# Notebook: antibody Fv edits against an HPF/RaiA family protein

The target was an HPF/RaiA family ribosome-associated protein from an Acidobacteriota bacterium; the sequence used may be one domain of it.

Target sequence: MAKVTFTVNELHASDPGLAQELETEISSAAERSDPRRSLDCRILVDHDLEGRPARVRVQFERPGWVKSFGVSLNQPLSDVRQAAEGVLGSR

The site was mostly helical, running from H12 to R32 and taking in L77 and R81, with the strand residues K3 to F6 and the loop residue M1 beside it. It was rich in acid (E21, E23, E25, E31), with basic R32 and R81 at one side and greasy F6, L18 and L77 among them.

The binder was an antibody Fv, VH plus VL, numbered sequentially along each chain. Structures and effects alike were computed, each effect resting on a structure prediction model's own view of the interface; nothing was measured.

Starting design: VH: EVQLVESGGGLVQPGGSLRLSCAASGFTFSIHQMNWVRQAPGKGLEWVANIYSSRSSTYYVDSVRGRFTISRDNAKNSLYLQMNSLRAEDTAVYYCARISYKKQGTVQLTLDYWGQGTLVTVSS VL: DIQMTQSPSTLSASVGDRVTITCRASQSVGSWLAWYQQKPRKAPKLLIYKASTLESGVPSRFSGSGSGTEFTLTISSLQPDDFATYYCQQLLDPPYTFGGGTKVEIK

Folding the sequences together gives this model.
Amino acid sequence: MAKVTFTVNELHASDPGLAQELETEISSAAERSDPRRSLDCRILVDHDLEGRPARVRVQFERPGWVKSFGVSLNQPLSDVRQAAEGVLGSR
Amino acid sequence: EVQLVESGGGLVQPGGSLRLSCAASGFTFSIHQMNWVRQAPGKGLEWVANIYSSRSSTYYVDSVRGRFTISRDNAKNSLYLQMNSLRAEDTAVYYCARISYKKQGTVQLTLDYWGQGTLVTVSS
Amino acid sequence: DIQMTQSPSTLSASVGDRVTITCRASQSVGSWLAWYQQKPRKAPKLLIYKASTLESGVPSRFSGSGSGTEFTLTISSLQPDDFATYYCQQLLDPPYTFGGGTKVEIK
Repeated sequence: MAKVTFTVNELHASDPGLAQELETEISSAAERSDPRRSLDCRILVDHDLEGRPARVRVQFERPGWVKSFGVSLNQPLSDVRQAAEGVLGSR
Repeated sequence: EVQLVESGGGLVQPGGSLRLSCAASGFTFSIHQMNWVRQAPGKGLEWVANIYSSRSSTYYVDSVRGRFTISRDNAKNSLYLQMNSLRAEDTAVYYCARISYKKQGTVQLTLDYWGQGTLVTVSS
Repeated sequence: DIQMTQSPSTLSASVGDRVTITCRASQSVGSWLAWYQQKPRKAPKLLIYKASTLESGVPSRFSGSGSGTEFTLTISSLQPDDFATYYCQQLLDPPYTFGGGTKVEIK
């Protein structure tokens, strides 16, 4: 079974519903893509010119291995799921 | 205490429309995904639709896609199911259910609270 | 879509019996599986989540086991209150499909 540890999630303070939904989508994507490996994950938020959260950077980490992707916060959460599966299913 | 109360069920002819509502209380509605689940008389549970808390992302069972629309109004703590082009096979009790985020080690979803259901009967 | 198959569809047992219900997924769902109890004309009630974790307030005679594609709900000593229909559900990938149900009848 895949185990994802969220070491940083910057959304918890500003948008706790989205924070939980992203953790869930990433965890389910990890189970579907790479069920035998544990990994660490950081969810980082970039802000637009008005200072509003606009983009999520998702960084996966294991010893010797780092991959990341980004999606806009205004995109459907299915885009985040698909992006996570793409990154975790590569190599 | 968590409460989910469905309404809007009734008798309707095939091809007709109904709008179901689910009034939520006792929890922070705006941070929970919500589901509709139905059960035809004498039959098992069938998952129908899901809506995310903070975005308009939705999922539907194939048999209702294009006919049913799940929506929510977080200011009113309310979940809706607009049902169009109703068919006899849509006859069921419709339940509103809350998705709960369970985090004890690993993250997981579950349907931890359910309403009492509202009956929709589609008959000619 | 992930299909969930429960067996048996109906089960007759006596008070005090050990009851075992199985659920099979058409593809791995890891531990993303819940069990529900439903009594006639009532909404389902969550019993178990994460395949094996008891929901608060659920009697300890209920237990869940399994991961991947095969899952078991066990009632260690059947009580009259356990006369109900039981459903499994996968929550890994939408549609979040249920099993067909297992009706537990007391002899």

## VL S28H/W32H

VL S28 sat near target E31 without firm contact, while VL W32 lay against T24, S27 and S28. Now, when it came to S28H/W32H, predicted binding to the target stayed about where it was, and the working design was kept. H28 hydrogen-bonded to E31 and packed against E31 and P35; H32 only came near E31. The new polar contact may have offset the lost aromatic packing.

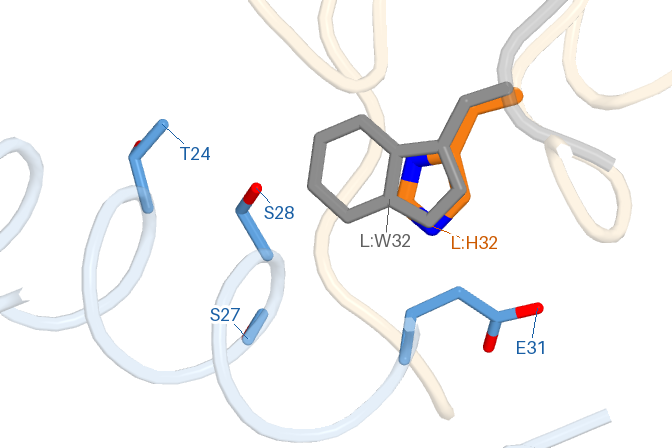
Close-up of VL W32H, old side chain gray and new one orange, with target T24, S27, S28 and E31 in blue. Each close-up shows one of several predicted models, with close polar atoms joined by dashes; the discussion ignores those that don't recur across predictions.

## VL W32F/L92Y

VL W32 packed on target T24, S27 and S28. VL L92 packed on S28, E31 and R32, and its backbone hydrogen-bonded to R32. When W32F/L92Y was introduced, the modelled complex with the target was far weaker, and the edits were dropped. No reliable pose emerged, so the new contacts are unknown and the two edits cannot be separated.

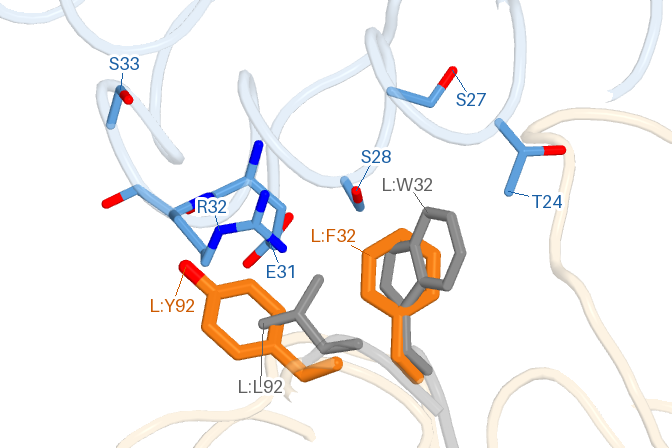
Close-up of VL W32F and L92Y, laid onto the earlier design's pose, with target T24, S27, S28, E31, R32 and S33.

## VH Y52R/Y101W

VH Y52 packed on target E21, E25 and L77 and hydrogen-bonded to E25. VH Y101 packed on Q20 and E23 and hydrogen-bonded to E23. In simulations of the complex, the Y52R/Y101W variant was predicted to bind about as favorably as the working design, which stayed in place. R52 formed a salt bridge with E25 and still packed on E21 and L77; W101 kept its packing and hydrogen-bonded to T24 and the backbone of Q20. Arginine's positive charge probably stood in for tyrosine's polar link to E25.

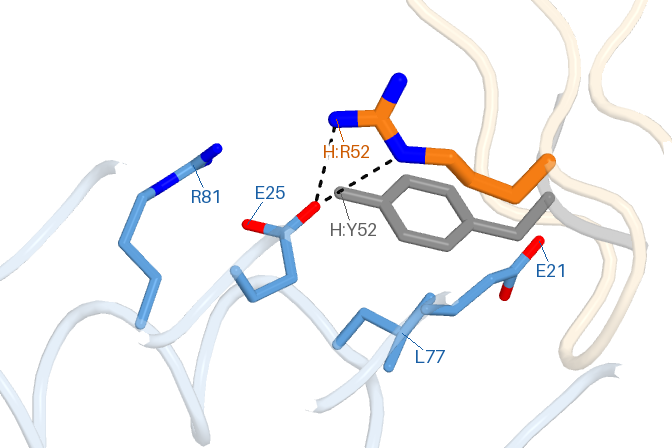
Close-up of VH Y52R, with target E21, E25, L77 and R81.

## VH S53K/V107F

VH S53 hydrogen-bonded to target E21 through both its backbone and its side chain, and VH V107 packed on F6, E23 and T24. In the presence of S53K/V107F, predicted binding to the target appeared greatly diminished, so neither edit was carried forward. The model gave no dependable pose. Both replacements are much larger than the residues they displaced, and crowding is a possible cause.

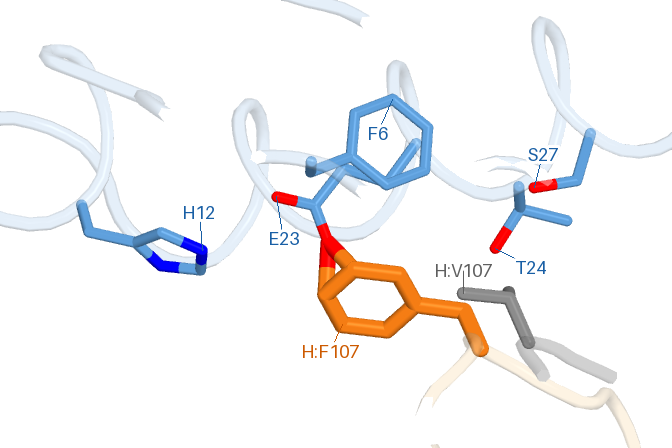
Close-up of VH V107F, with target F6, H12, E23, T24 and S27.

## VH Y59R with VL G30V/P94D

All three residues sat at the margin: VH Y59 near target S78 and R81, VL G30 near M1 and E31, and VL P94 near R81. For the binder carrying these edits, the modelled association with the target was strongly disfavored relative to the working design, which was retained. The pose was too uncertain to read. R59 would bring positive charge toward R81, a plausible penalty, but D94 and V30 changed at the same time.

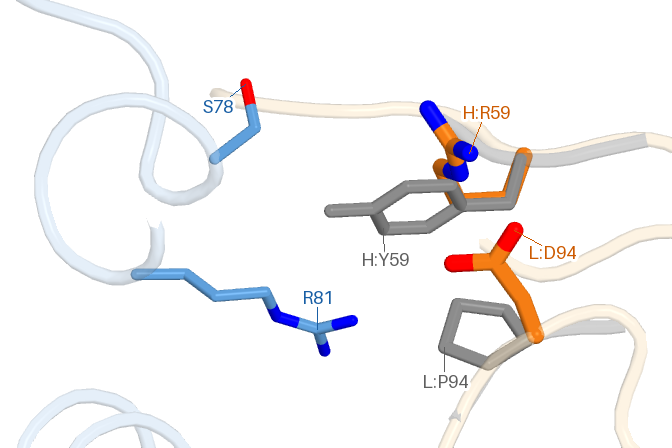
Close-up of VH Y59R and VL P94D, laid onto the earlier design's pose, with target S78 and R81.

## VH I99G with VL D93S/P94E

VH I99 had no steady contact with the target. VL D93 formed salt bridges with R32 and R81, and VL P94 sat near R81. Now, when it came to this trio, predicted binding got much worse, and the working design stood. The new contacts could not be placed with confidence. Serine cannot replace aspartate's charge opposite the two arginines, which may have contributed.

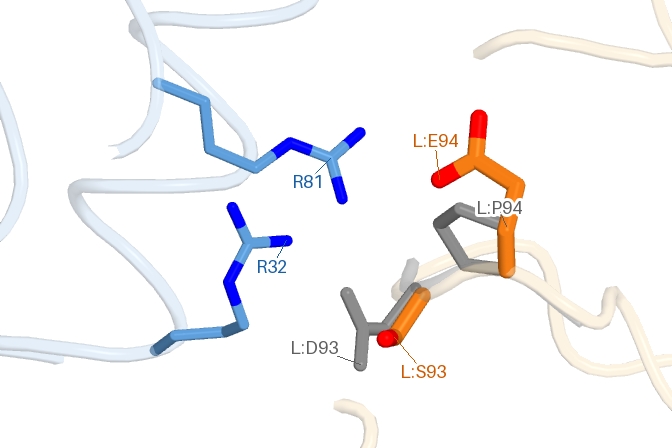
Close-up of VL D93S and P94E, laid onto the earlier design's pose, with target R32 and R81.

## VH Y52W/V107I

VH Y52 still packed on target E21, E25 and L77 with its hydrogen bond to E25, and VH V107 still packed on F6, E23 and T24. When Y52W/V107I was introduced, the modelled complex was far weaker, and the edits were set aside. With no trustworthy pose, the contacts could not say which edit mattered.

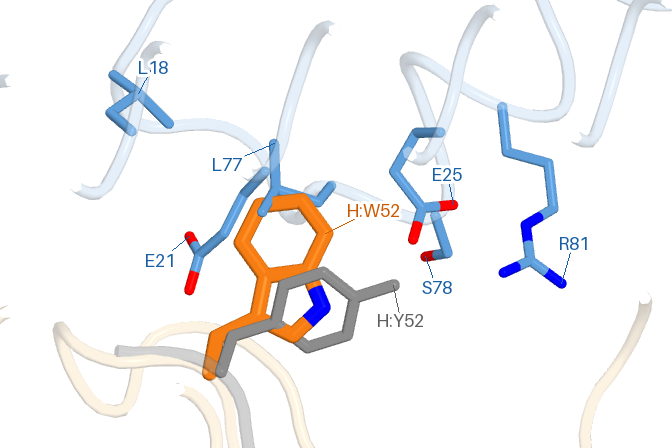
Close-up of VH Y52W, laid onto the earlier design's pose, with target L18, E21, E25, L77, S78 and R81.

## VH K103Y/T110M

VH K103 formed a salt bridge with target E23; VH T110 had no steady contact. In simulations of the complex, the K103Y/T110M variant was predicted to bind more favorably than the working design and took its place. Y103 packed on F6 and hydrogen-bonded to the backbone of V4, while M110 still touched nothing steadily. VH V107 gained packing on S27 and VH T106 on M1, though VH Q33 lost its packing on E21. An aromatic ring likely suits F6 better than a charged lysine does, but T110M was not tested apart.

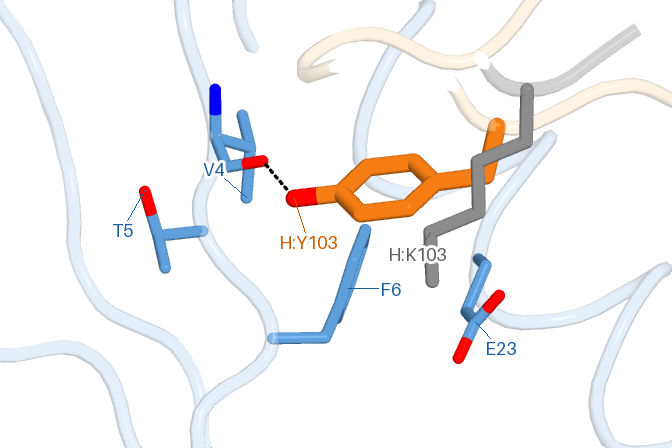
Close-up of VH K103Y, with target V4, T5, F6 and E23.

## VH Y52N with VL S28W

VH Y52 packed on target E21, E25 and L77 and hydrogen-bonded to E25; VL S28 sat near E31. In the presence of Y52N and S28W, predicted binding appeared greatly diminished, and the working design was kept. N52 held on to E21 and L77 but lost E25. W28 packed on M1, E31 and P35, so added aromatic contact did not rescue the variant. The lost link to E25 may be part of the reason.

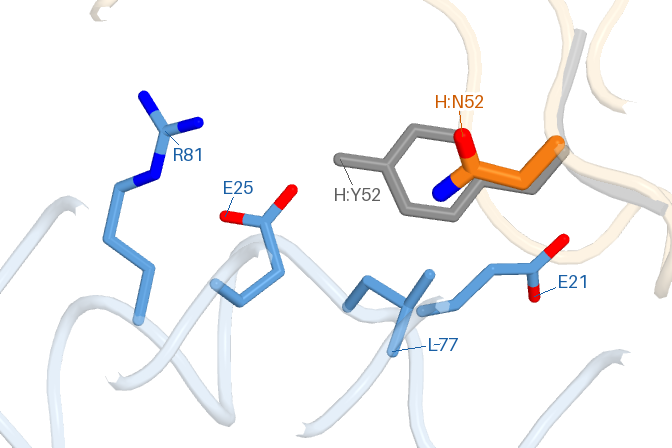
Close-up of VH Y52N, with target E21, E25, L77 and R81.

## VH Y52L/S54R/Q108L

VH Y52 made its usual contacts with target E21, E25 and L77. VH S54 packed on L18 and hydrogen-bonded to E21, and VH Q108 sat near M1. For the binder carrying Y52L/S54R/Q108L, the modelled association was strongly disfavored relative to the working design, which remained. The whole pose shifted. L52 kept E21 and L77 but not E25, R54 formed a salt bridge with D15, and L108 moved near Q20. VH Y101 exchanged its hydrogen bond to E23 for one to H12. Leucine has no polar group to offer E25, one likely cost among several.

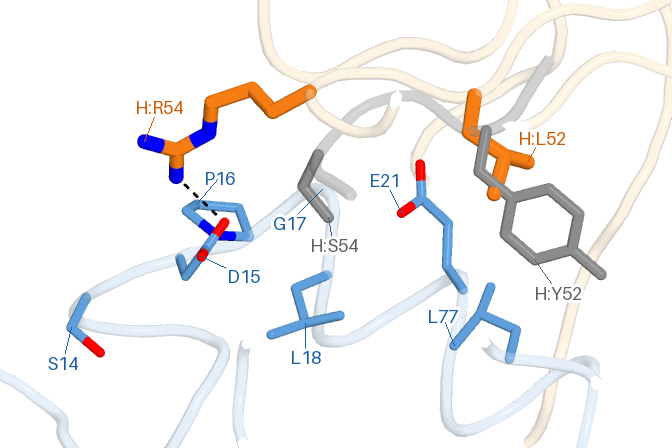
Close-up of VH Y52L and S54R, with target S14, D15, P16, G17, L18, E21 and L77.

## VH Y59H/L109F

VH Y59 sat near target S78 and R81, and VH L109 packed on T24. Now, when it came to Y59H/L109F, predicted binding got worse, and the edits were not kept. H59 had no steady contact, while F109 still packed on T24. Nearby, VH Y101 lost its contacts with E23, and VH Y103 lost its hydrogen bond to the backbone of V4. The larger phenylalanine may have disturbed these neighbors.

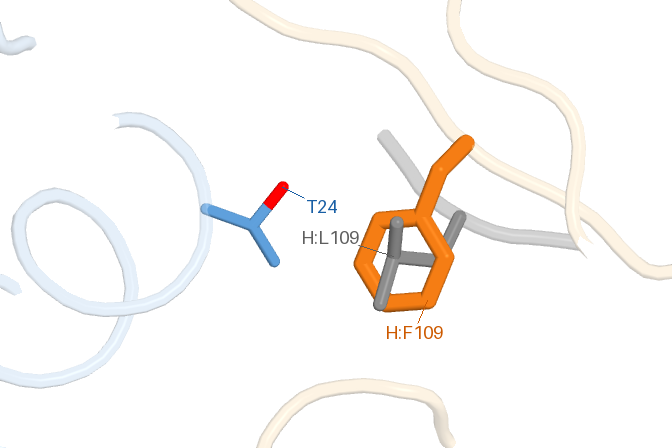
Close-up of VH L109F, with target T24.

## VH H32Y with VL P94M

VH H32 had no steady contact with the target, and VL P94 merely sat near R81. When H32Y and P94M were introduced, the modelled complex was tighter, and both entered the working design. Y32 still made no steady contact; M94 came near E25 and R81; VH Q33 regained its packing on E21. These small changes hardly explain the predicted gain.

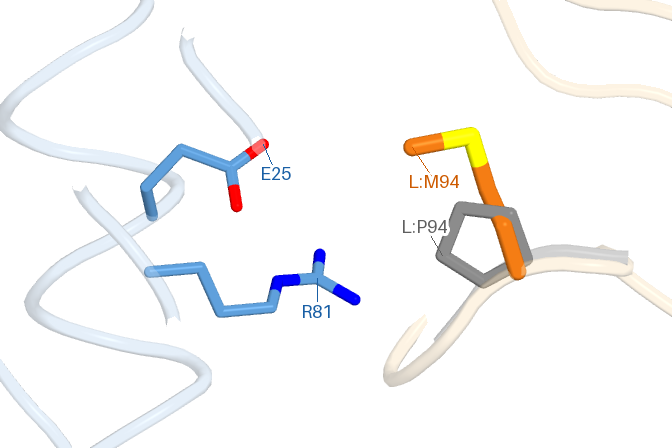
Close-up of VL P94M, with target E25 and R81.

## VH Y52F with VL Y96W

VH Y52 packed on target E21, E25 and L77 and hydrogen-bonded to E25, while VL Y96 sat near R81. In simulations of the complex, the variant with Y52F and Y96W was predicted to bind far less favorably than the working design, which was retained. F52 kept all the packing but lost the hydrogen bond. W96 had no steady contact, and VL D93 stopped packing on R32. The missing hydroxyl of Y52 is a likely contributor, though Y96W clouds the reading.

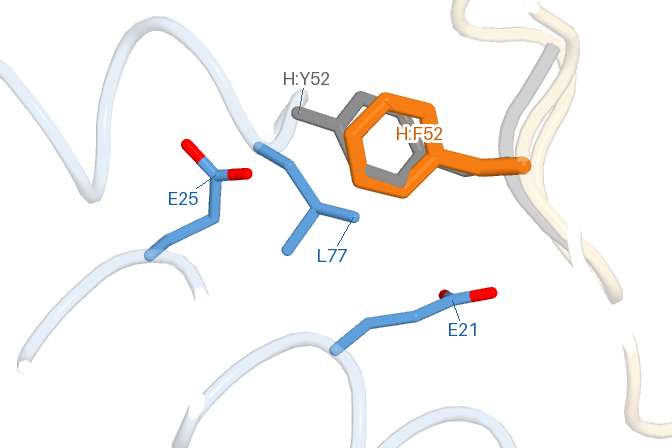
Close-up of VH Y52F, with target E21, E25 and L77.

## VH Y103K with VL G30D/L92Q

VH Y103 packed on target F6 and hydrogen-bonded to the backbone of V4. VL G30 sat near E31. VL L92 packed on S28, E31 and R32, with a backbone hydrogen bond to S28. In the presence of these edits, predicted binding appeared greatly diminished, and none was adopted. K103 returned to a salt bridge with E23. Q92 packed only on R32, with hydrogen bonds to S28 and, through its backbone, R81. D30 packed on E31, where like charges probably repelled.

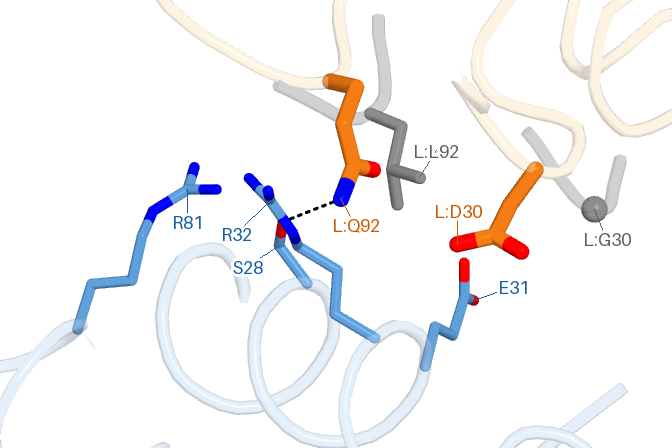
Close-up of VL G30D and L92Q, with target S28, E31, R32 and R81.

## VH Q33T/S54I

VH Q33 packed on target E21, and VH S54 sat near D15. For the binder carrying Q33T/S54I, the modelled association was strongly disfavored relative to the working design, so that design stood. No reliable pose was available. Isoleucine is a poor match for acidic surroundings, but the shorter T33 may also have mattered.

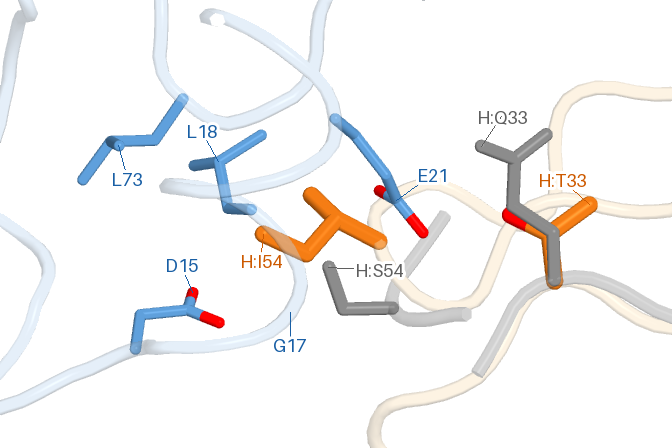
Close-up of VH Q33T and S54I, laid onto the earlier design's pose, with target D15, G17, L18, E21 and L73.

## VH S53G/R55V

VH S53 hydrogen-bonded to target E21 through backbone and side chain. VH R55 packed on L73 and N74 and hydrogen-bonded to the backbone of L73. Now, when it came to S53G/R55V, predicted binding got much worse, and the working design was unchanged. The pose was unreliable, but neither new side chain can form a hydrogen bond, a plausible loss at both positions.

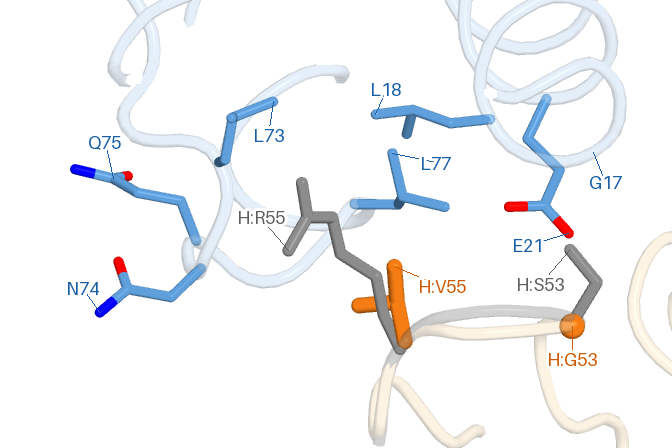
Close-up of VH S53G and R55V, laid onto the earlier design's pose, with target G17, L18, E21, L73, N74, Q75 and L77.

## VH I99L with VL S28G/E55Q

VH I99 and VL E55 had no steady contact with the target, and VL S28 only sat near E31. When I99L, S28G and E55Q were introduced, the modelled complex was tighter, and all three were carried forward. None of the new residues made steady contact, so the interface does not explain the predicted gain or show which edit brought it.

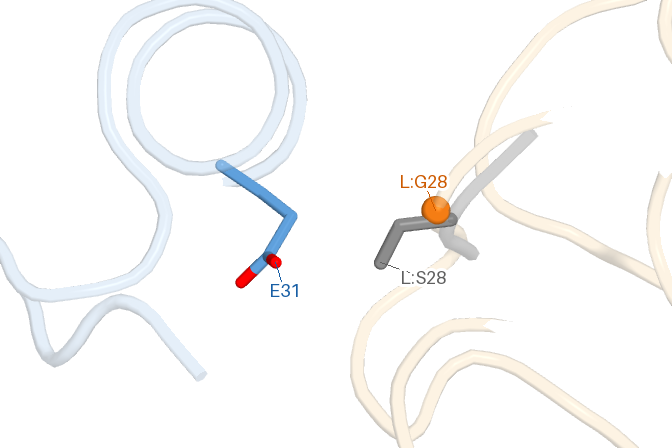
Close-up of VL S28G, with target E31.

## VH S57H/V107I

VH S57 sat near target L77, and VH V107 packed on E23, T24 and S27. In simulations of the complex, the S57H/V107I variant was predicted to bind far less favorably than the working design, and it was dropped. H57 packed on L77 and S78, and VH Y59 gained packing on R81. I107 touched F6, E23 and S27 but lost T24. The added contacts leave the size of the drop unexplained.

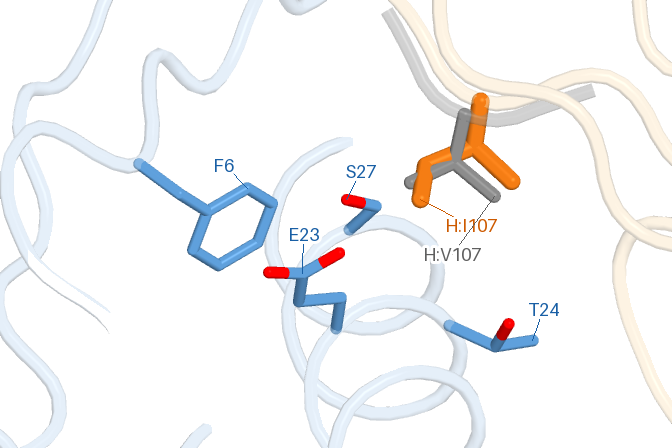
Close-up of VH V107I, with target F6, E23, T24 and S27.

## The design that stood at the end

The overall best was the working design set by I99L, S28G and E55Q, which also carried VH H32Y, K103Y and T110M and VL P94M. Its predicted binding was far better than the starting design's, with a confident modelled interface.

Final design: VH: EVQLVESGGGLVQPGGSLRLSCAASGFTFSIYQMNWVRQAPGKGLEWVANIYSSRSSTYYVDSVRGRFTISRDNAKNSLYLQMNSLRAEDTAVYYCARLSYKYQGTVQLMLDYWGQGTLVTVSS VL: DIQMTQSPSTLSASVGDRVTITCRASQGVGSWLAWYQQKPRKAPKLLIYKASTLQSGVPSRFSGSGSGTEFTLTISSLQPDDFATYYCQQLLDMPYTFGGGTKVEIK

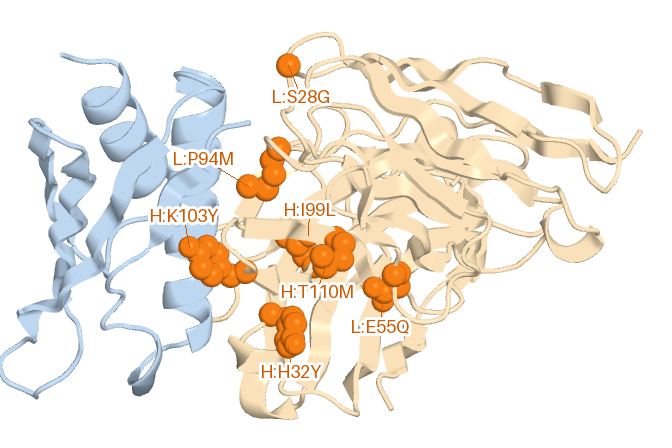
The whole final complex, target pale blue and binder pale orange, with side chains that differ from the start as orange spheres.

## What this target wants from a binder

The predictions favor a polar VH loop against the acidic helix. At VH 52, they favor a side chain that both packs on E21 and L77 and reaches E25: tyrosine did so, and arginine held level alongside Y101W. Asparagine, leucine and phenylalanine lost the polar link to E25 and were predicted to fare far worse, as was tryptophan, always with other edits present. Serine is the safer choice at VH 53, where it hydrogen-bonds to E21; lysine and glycine both came with large predicted losses.

At VH 103, an aromatic residue facing F6 looks better than lysine, although both comparisons included other edits. At VH 107, compact valine is favored: phenylalanine and isoleucine each accompanied steep predicted drops.

On VL, the predictions favor leucine at 92, packed on S28, E31 and R32, and an acid at 93 facing R32 and R81. They lean against adding acid at VL 30, near E31, though that edit was tried only in company. VL W32 is less clear, since histidine held level and phenylalanine did not, each with a partner edit. The predicted gains with few new contacts, at VH 32 and 99 and VL 28, 55 and 94, are worth keeping together until each is tested alone.